The binder covers a stretch of β-sheet on the UPF0225 protein FPB0191_00948 from Gammaproteobacteria, taking in the C-terminal strand and reaching across to a nearby helix and loop. This surface mixes hydrophobic side chains with charged ones.

Target sequence: MKKNIDLCPCCSQQKYTECCQPYHLWQKNAPTAEKLMRSRYSAYALRNVEYLIKTWHPKTLPRKLAEEISEAKWIDLTIHKSWDSQEQNEAFVEFTARFRNTSGKAQKMHEISRFIKQGDHWFYVDGIIE

The binder is a 117-residue nanobody that starts as: EVQLVESGGGLVQPGGSLTLSCAASGFTISDYLSAWYRQAPGKKRELVAYIALLGDKIYMKSVKGRFTISRDNAKNSVYLQMNSLRAEDTAVYYCAANRPVRITAYWGQGTLVTVSS

The predicted pose of the binder on its target:
């Protein structure tokens, strides 16, 4: 009998239950911007809109996020680097994600995402894509 | 039809100043994050600065303190004021507007800035 191994969508090579699921279940806060970025990517892949809303900075959250979210099907994630800004509570993560649009064509998105920490929680603020 | 058109590039001596302009048409620039990128010969294109939807201005370390990004919503335009220019600032500069939640990015054609001694 084969066991179903459900690898985390964030491409960490860990099981979802041991990687992003504890964040999605609110069992713990992402401790770094990189961990938050991974958990948010998994949320996009699983279409967990509530997690995206709650981890989005309230000043930058799109007003109609569920309607605005791309219909893309996410394939994989590669994180290139992460770094802190001069401000202690601000960090950046640079990554490439592959996705399929509604036509089924595979495409790449390259983004530098900005995160801020307020209290014990990191939030996605914005990002620049190519 | 969506367009971003850069202007203001040219030849300038080290220590000099230059203002780049980026006019948007076919969309409202303030609905997007606006950015300047640059690409030096033989190098990867790199982010220089961006202005977020709420007006926050973010600068990469190499240009912070020397460059200023701004947006004029009435003119549907984004600017990059470059001061204290150095030879390593020589590059083609690109204006971009993007909205990652829609996986949307618009790019200009680029404008060349040459800083030579």

All structures here, and all gains, losses and ties in binding, are computed rather than measured. Numbering runs sequentially along each chain and follows no antibody scheme. Each design adds mutations to the baseline, the best binder up to that point.

If you make A52R and V101K in the starting binder, predicted binding drops sharply. A52 in CDR2 only grazes target R114 and D126, while V101 in CDR3 rests against target W56, E68 and I69 and shares a backbone hydrogen bond with S70. With both replaced by long, positive side chains, the binder has no reliable placement. Either could be responsible, and neither is kept.

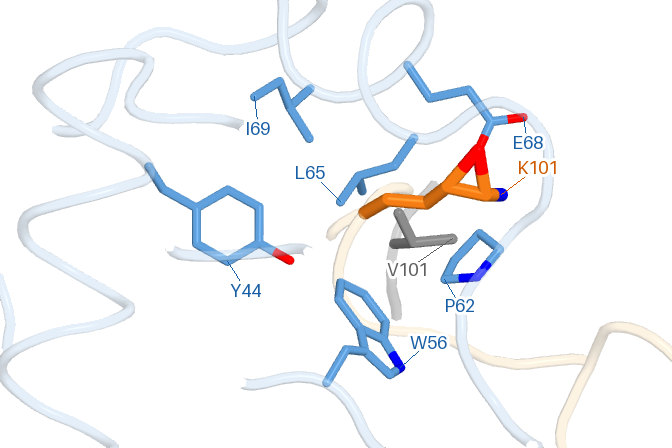
V101K near target W56, E68 and I69, with the old side chain gray, the new one orange and target residues blue. The close-ups each come from a single predicted structure, whose polar contacts are dashed; the discussion ignores those that don't recur across predictions.

Versus the baseline, L33R with I103F is predicted to bind far worse. L33 in CDR1 lies on target D126 and I128, and I103 in CDR3 sits among target S70, W74, F99 and M109. The variant yields no dependable complex. A charge on the strand or a rigid ring in the mostly hydrophobic patch could each spoil the fit.

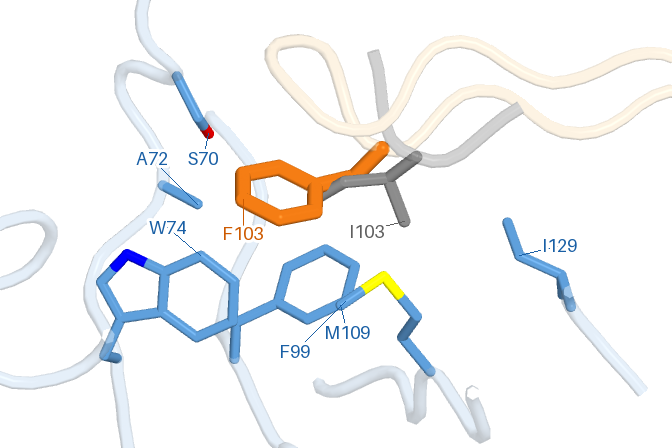
I103F among target S70, W74, F99 and M109.

The I103M mutation leaves predicted affinity about the same. Methionine keeps target W74, F99 and M109 but gives up S70. Nearby, binder V101 loses target I69 and its hydrogen bond to S70, and binder R102 stops packing against target E68. The patch appears to accept a flexible hydrophobic chain, but the baseline stays as it is.

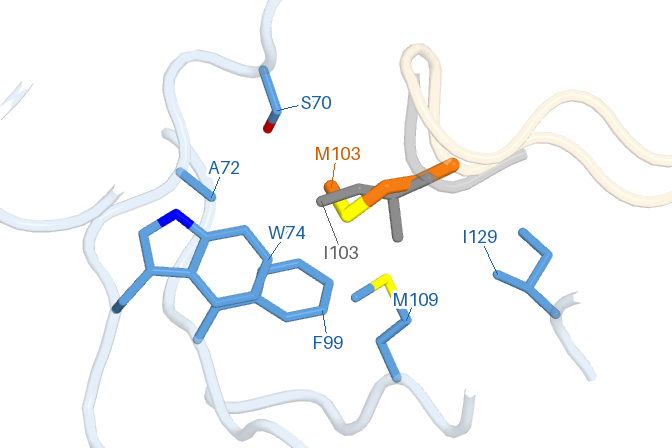
I103M beside target W74, F99 and M109.

The binder with Y50K is a weaker predicted hit than the baseline. This CDR2 tyrosine hydrogen-bonds to target R114 and D126 and lies against D126 and I128. Lysine could in principle pair with the aspartate, yet no clear binding mode emerges, perhaps because it lacks the ring and brings positive charge near the arginine.

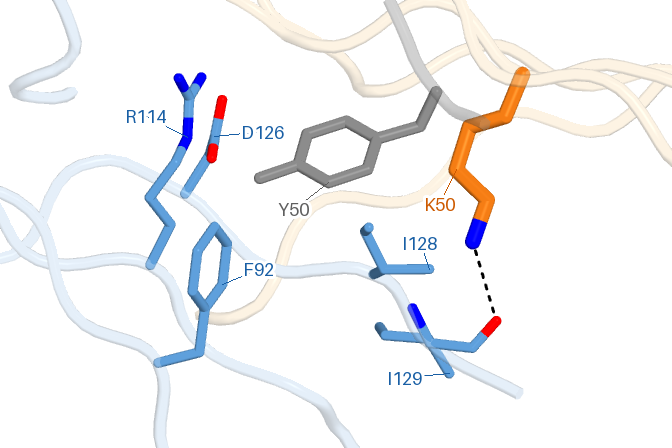
Y50K facing target R114, D126 and I128.

The combination of S34M and I103L seems to help predicted binding, and it becomes the baseline. Leucine touches the same target residues as isoleucine, and position 34 in CDR1 has no lasting target contact before or after. In the binder framework, L47 takes over from Y37 against target I128, while in CDR3 V101 loses its hydrogen bond to target S70. These shifts do not explain the gain or assign it to either mutation.

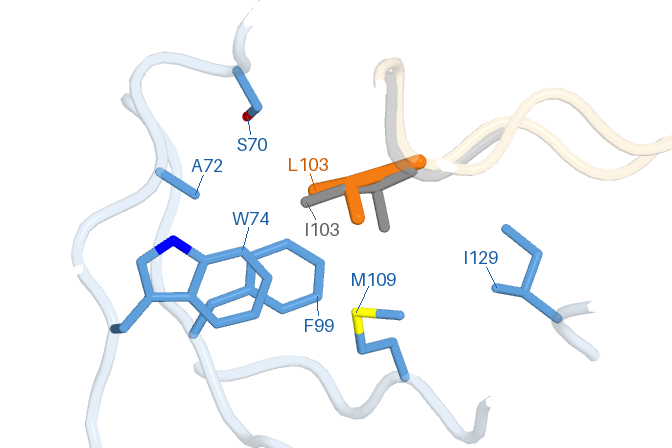
I103L among target S70, W74, F99 and M109.

Should N98Q and A105T be adopted, the target is expected to be held far more weakly. In CDR3, glutamine preserves the asparagine's packing on target I128 and I129 and its hydrogen bond to the I129 backbone, but threonine only brushes I129, where alanine packs. Binder Y50 also loses its hydrogen bond to target R114. A new contact from binder L54 to target T60 and the restored bond to target S70 evidently do not compensate.

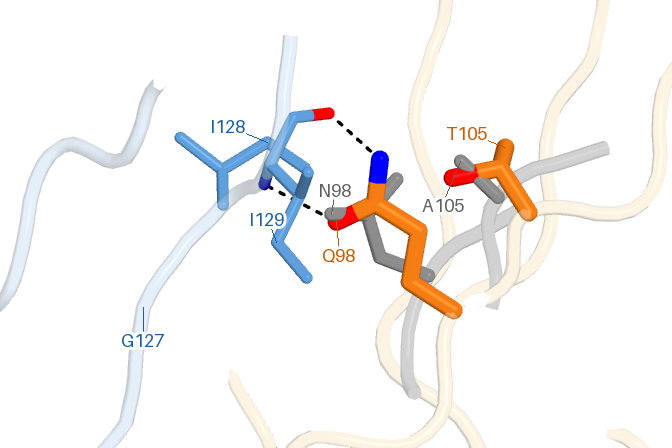
N98Q and A105T along target G127, I128 and I129.

If you make A52K alone, modelled binding falls steeply. The alanine's light touch on target R114 and D126 gives way to a complex that cannot be placed with confidence. There is probably too little room here for a long side chain, especially a positive one beside an arginine.

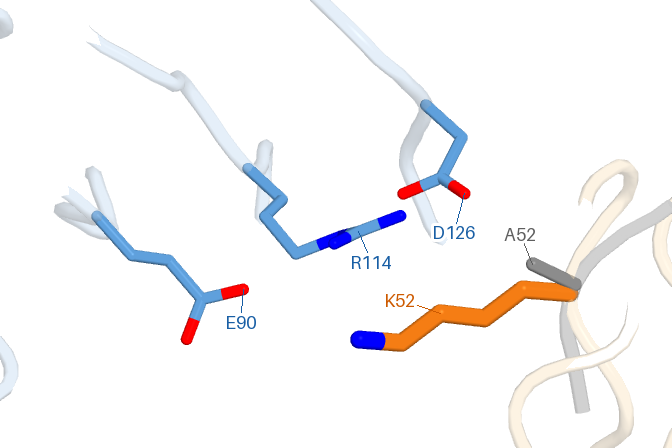
A52K near target E90, R114 and D126.

Versus the baseline, L33H with N98L binds far worse in the prediction. Binder L33 rests on target D126, and binder N98 lies along target I128 and I129, bonding to the latter's backbone. The variant finds no settled position. Histidine is more polar than the leucine it replaces, and a leucine side chain at 98 cannot hydrogen-bond, so both may weaken the hold on the strand.

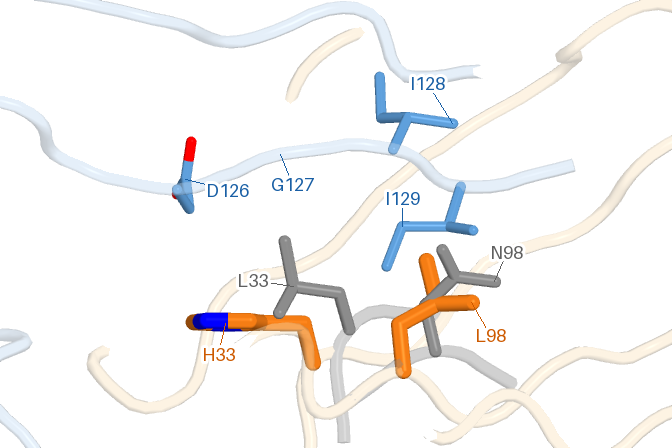
N98L and L33H along target D126 to I129.

The P100V mutation compromises predicted affinity. The CDR3 proline touches target I129, and valine adds E111 and G127. Binder Y37 regains target I128, and the backbone bond to target S70 returns. The contacts therefore do not account for the loss, which may come from giving up proline's restraint on the loop.

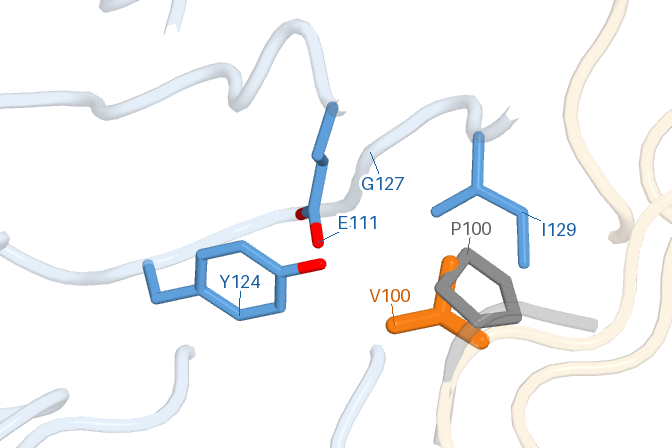
P100V beside target E111, G127 and I129.

The binder with A52R alone is a much weaker predicted hit than the baseline. Where alanine sits just within reach of target R114 and D126, arginine leaves no trustworthy pose. This matches the lysine result and again suggests crowding or charge repulsion.

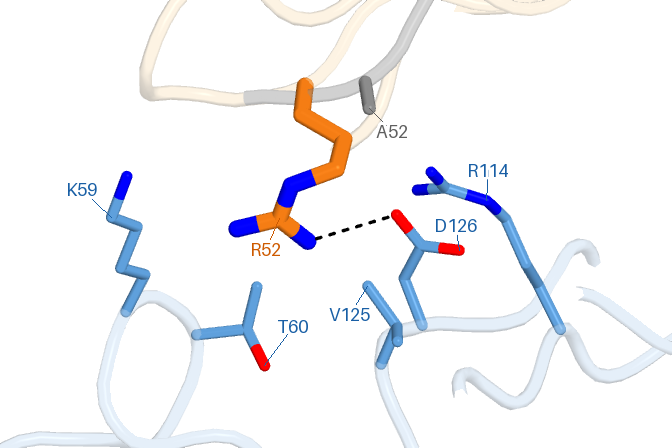
A52R near target K59, R114 and D126.

The paired N98T and R99H change seems to improve computed binding, and both mutations join the baseline. Threonine keeps the packing on target I128 and I129 and the hydrogen bond to the I129 backbone. Histidine trades the arginine's salt bridge with target E68 for a glancing contact. Binder Y37 gains packing on target I128 but loses a hydrogen bond to the I129 backbone, and binder V101 reaches target L65. Binder L47 and P100 let go of target I128 and I129, respectively. The salt bridge looks dispensable, though the gain belongs to the pair.

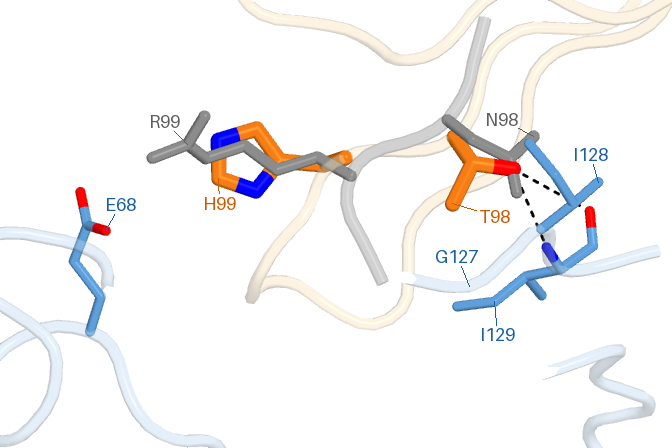
N98T and R99H with target E68, I128 and I129.

Should A35L and I58K be adopted, the modelled hold on the target becomes far weaker. A35 in CDR1 sits against target I128, and I58 in CDR2 against target F92 and R114. No convincing complex forms with the replacements. Leucine may overfill the alanine's space, while lysine puts a positive charge beside an aromatic ring and an arginine.

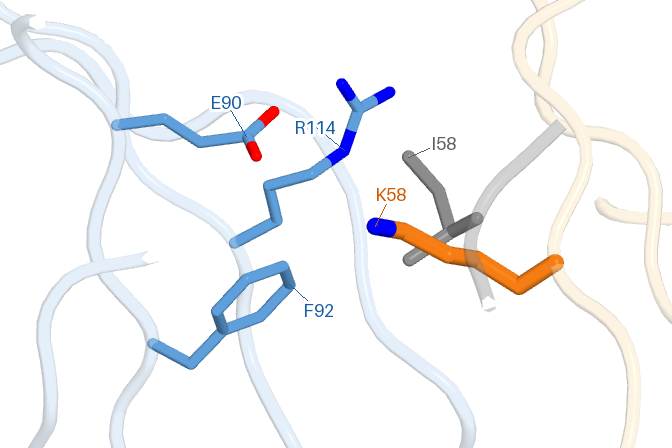
I58K near target E90, F92 and R114.

If you make L33I, predicted binding goes down. Isoleucine keeps target I128 but loses the leucine's contact with D126, and binder L47 returns to target I128. The two side chains are the same size, so the position of the branch probably matters.

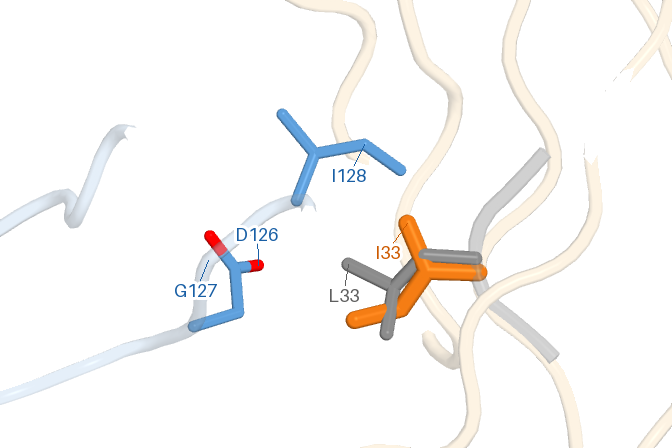
L33I over target D126, G127 and I128.

Versus the baseline, I29F is predicted to bind better, and it is carried forward. Neither side chain at this CDR1 position makes a sustained contact with the target, so the interface offers no explanation. Phenylalanine may support the loop by packing within the nanobody.

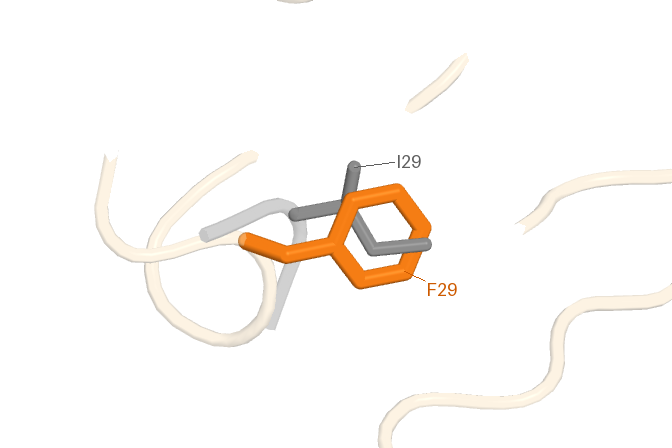
I29F, with no target residue close enough to be drawn.

The T98N and V101A mutations together reduce predicted affinity. Asparagine makes the same contacts with target I128 and I129 as threonine. Valine lies against target P62, L65 and E68, whereas alanine merely skims E68. The lost packing is a plausible cause, although the reversion at 98 may contribute.

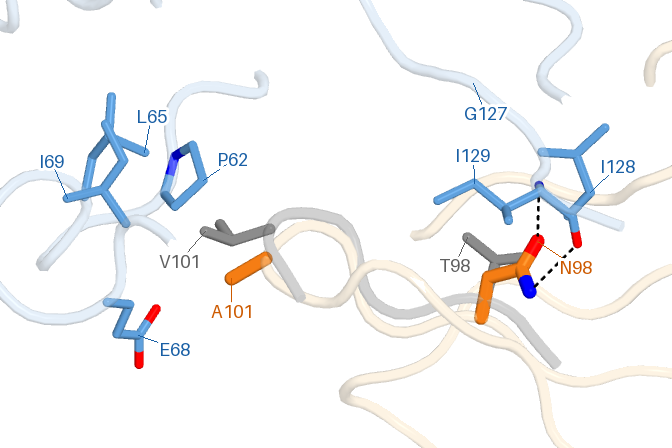
T98N and V101A with target P62, L65, E68, I128 and I129.

The binder with D56W and T98N is a far weaker predicted hit than the baseline. D56 in CDR2 packs and forms a salt bridge with target R114, and binder T98 holds target I128 and I129. The variant's placement is uncertain. Since other designs dock with asparagine at 98, suspicion falls mainly on the bulky, uncharged tryptophan, though it is not tested alone.

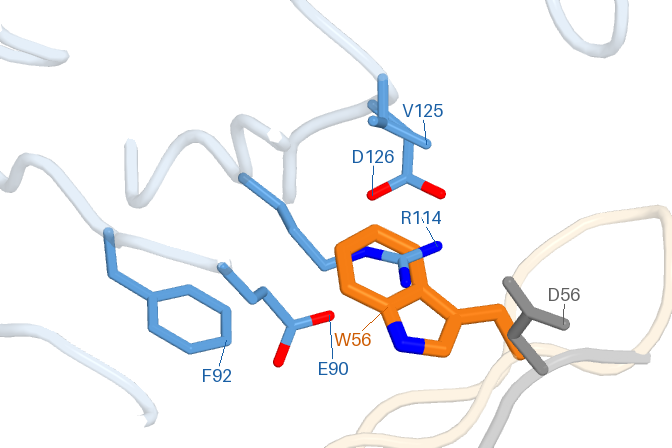
D56W, laid onto the baseline's pose, near target F92, R114 and D126.

The combined A52G and I58E change seems to hurt predicted binding badly. In the baseline, the alanine lightly touches target R114 and D126, and the isoleucine covers target F92 and R114. The variant has no well-defined pose, even though glutamate might have paired with the arginine. Lost hydrophobic packing, or a CDR2 loosened by glycine, could be the reason.

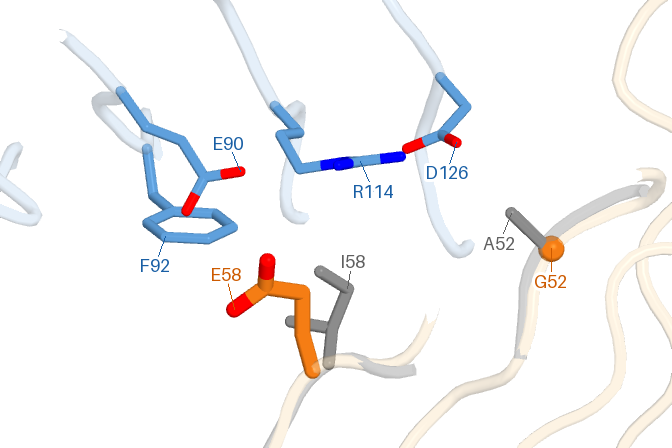
I58E and A52G, laid onto the baseline's pose, near target E90, F92, R114 and D126.

The best design overall carries I29F, S34M, N98T, R99H and I103L, and is predicted to bind far better than the start, with a confidently modelled interface.

Final sequence: EVQLVESGGGLVQPGGSLTLSCAASGFTFSDYLMAWYRQAPGKKRELVAYIALLGDKIYMKSVKGRFTISRDNAKNSVYLQMNSLRAEDTAVYYCAATHPVRLTAYWGQGTLVTVSS

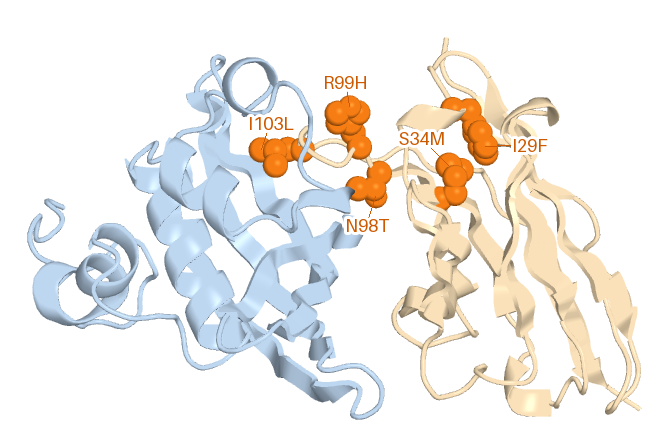
The whole final complex, with the target pale blue, the binder pale orange and side chains that differ from the start as orange spheres.

The predictions favor a binder that fits closely along the target's C-terminal strand, from D126 to E130. On the binder, that means leucine at 33, alanines at 35 and 105, and a compact hydrogen-bonding residue at 98, with threonine doing best alongside H99. Framework Y37, R45 and W107 surround target E130. Around target F92, R114 and D126, the preferred CDR2 offers tyrosine at 50, alanine at 52, an acid at 56 and a hydrophobic side chain at 58.

In CDR3, the predictions favor proline at 100, valine at 101 against target P62, L65 and E68, and a nonaromatic hydrophobic residue such as leucine at 103 against target W74, F99 and M109. They also favor binder F29, which makes no steady contact, and M34 as tested with L103. They argue against long positive side chains at 50 and 52 and, less directly because the mutations come in pairs, against charge at 33, 58 or 101 and added bulk at 35, 56 or 105.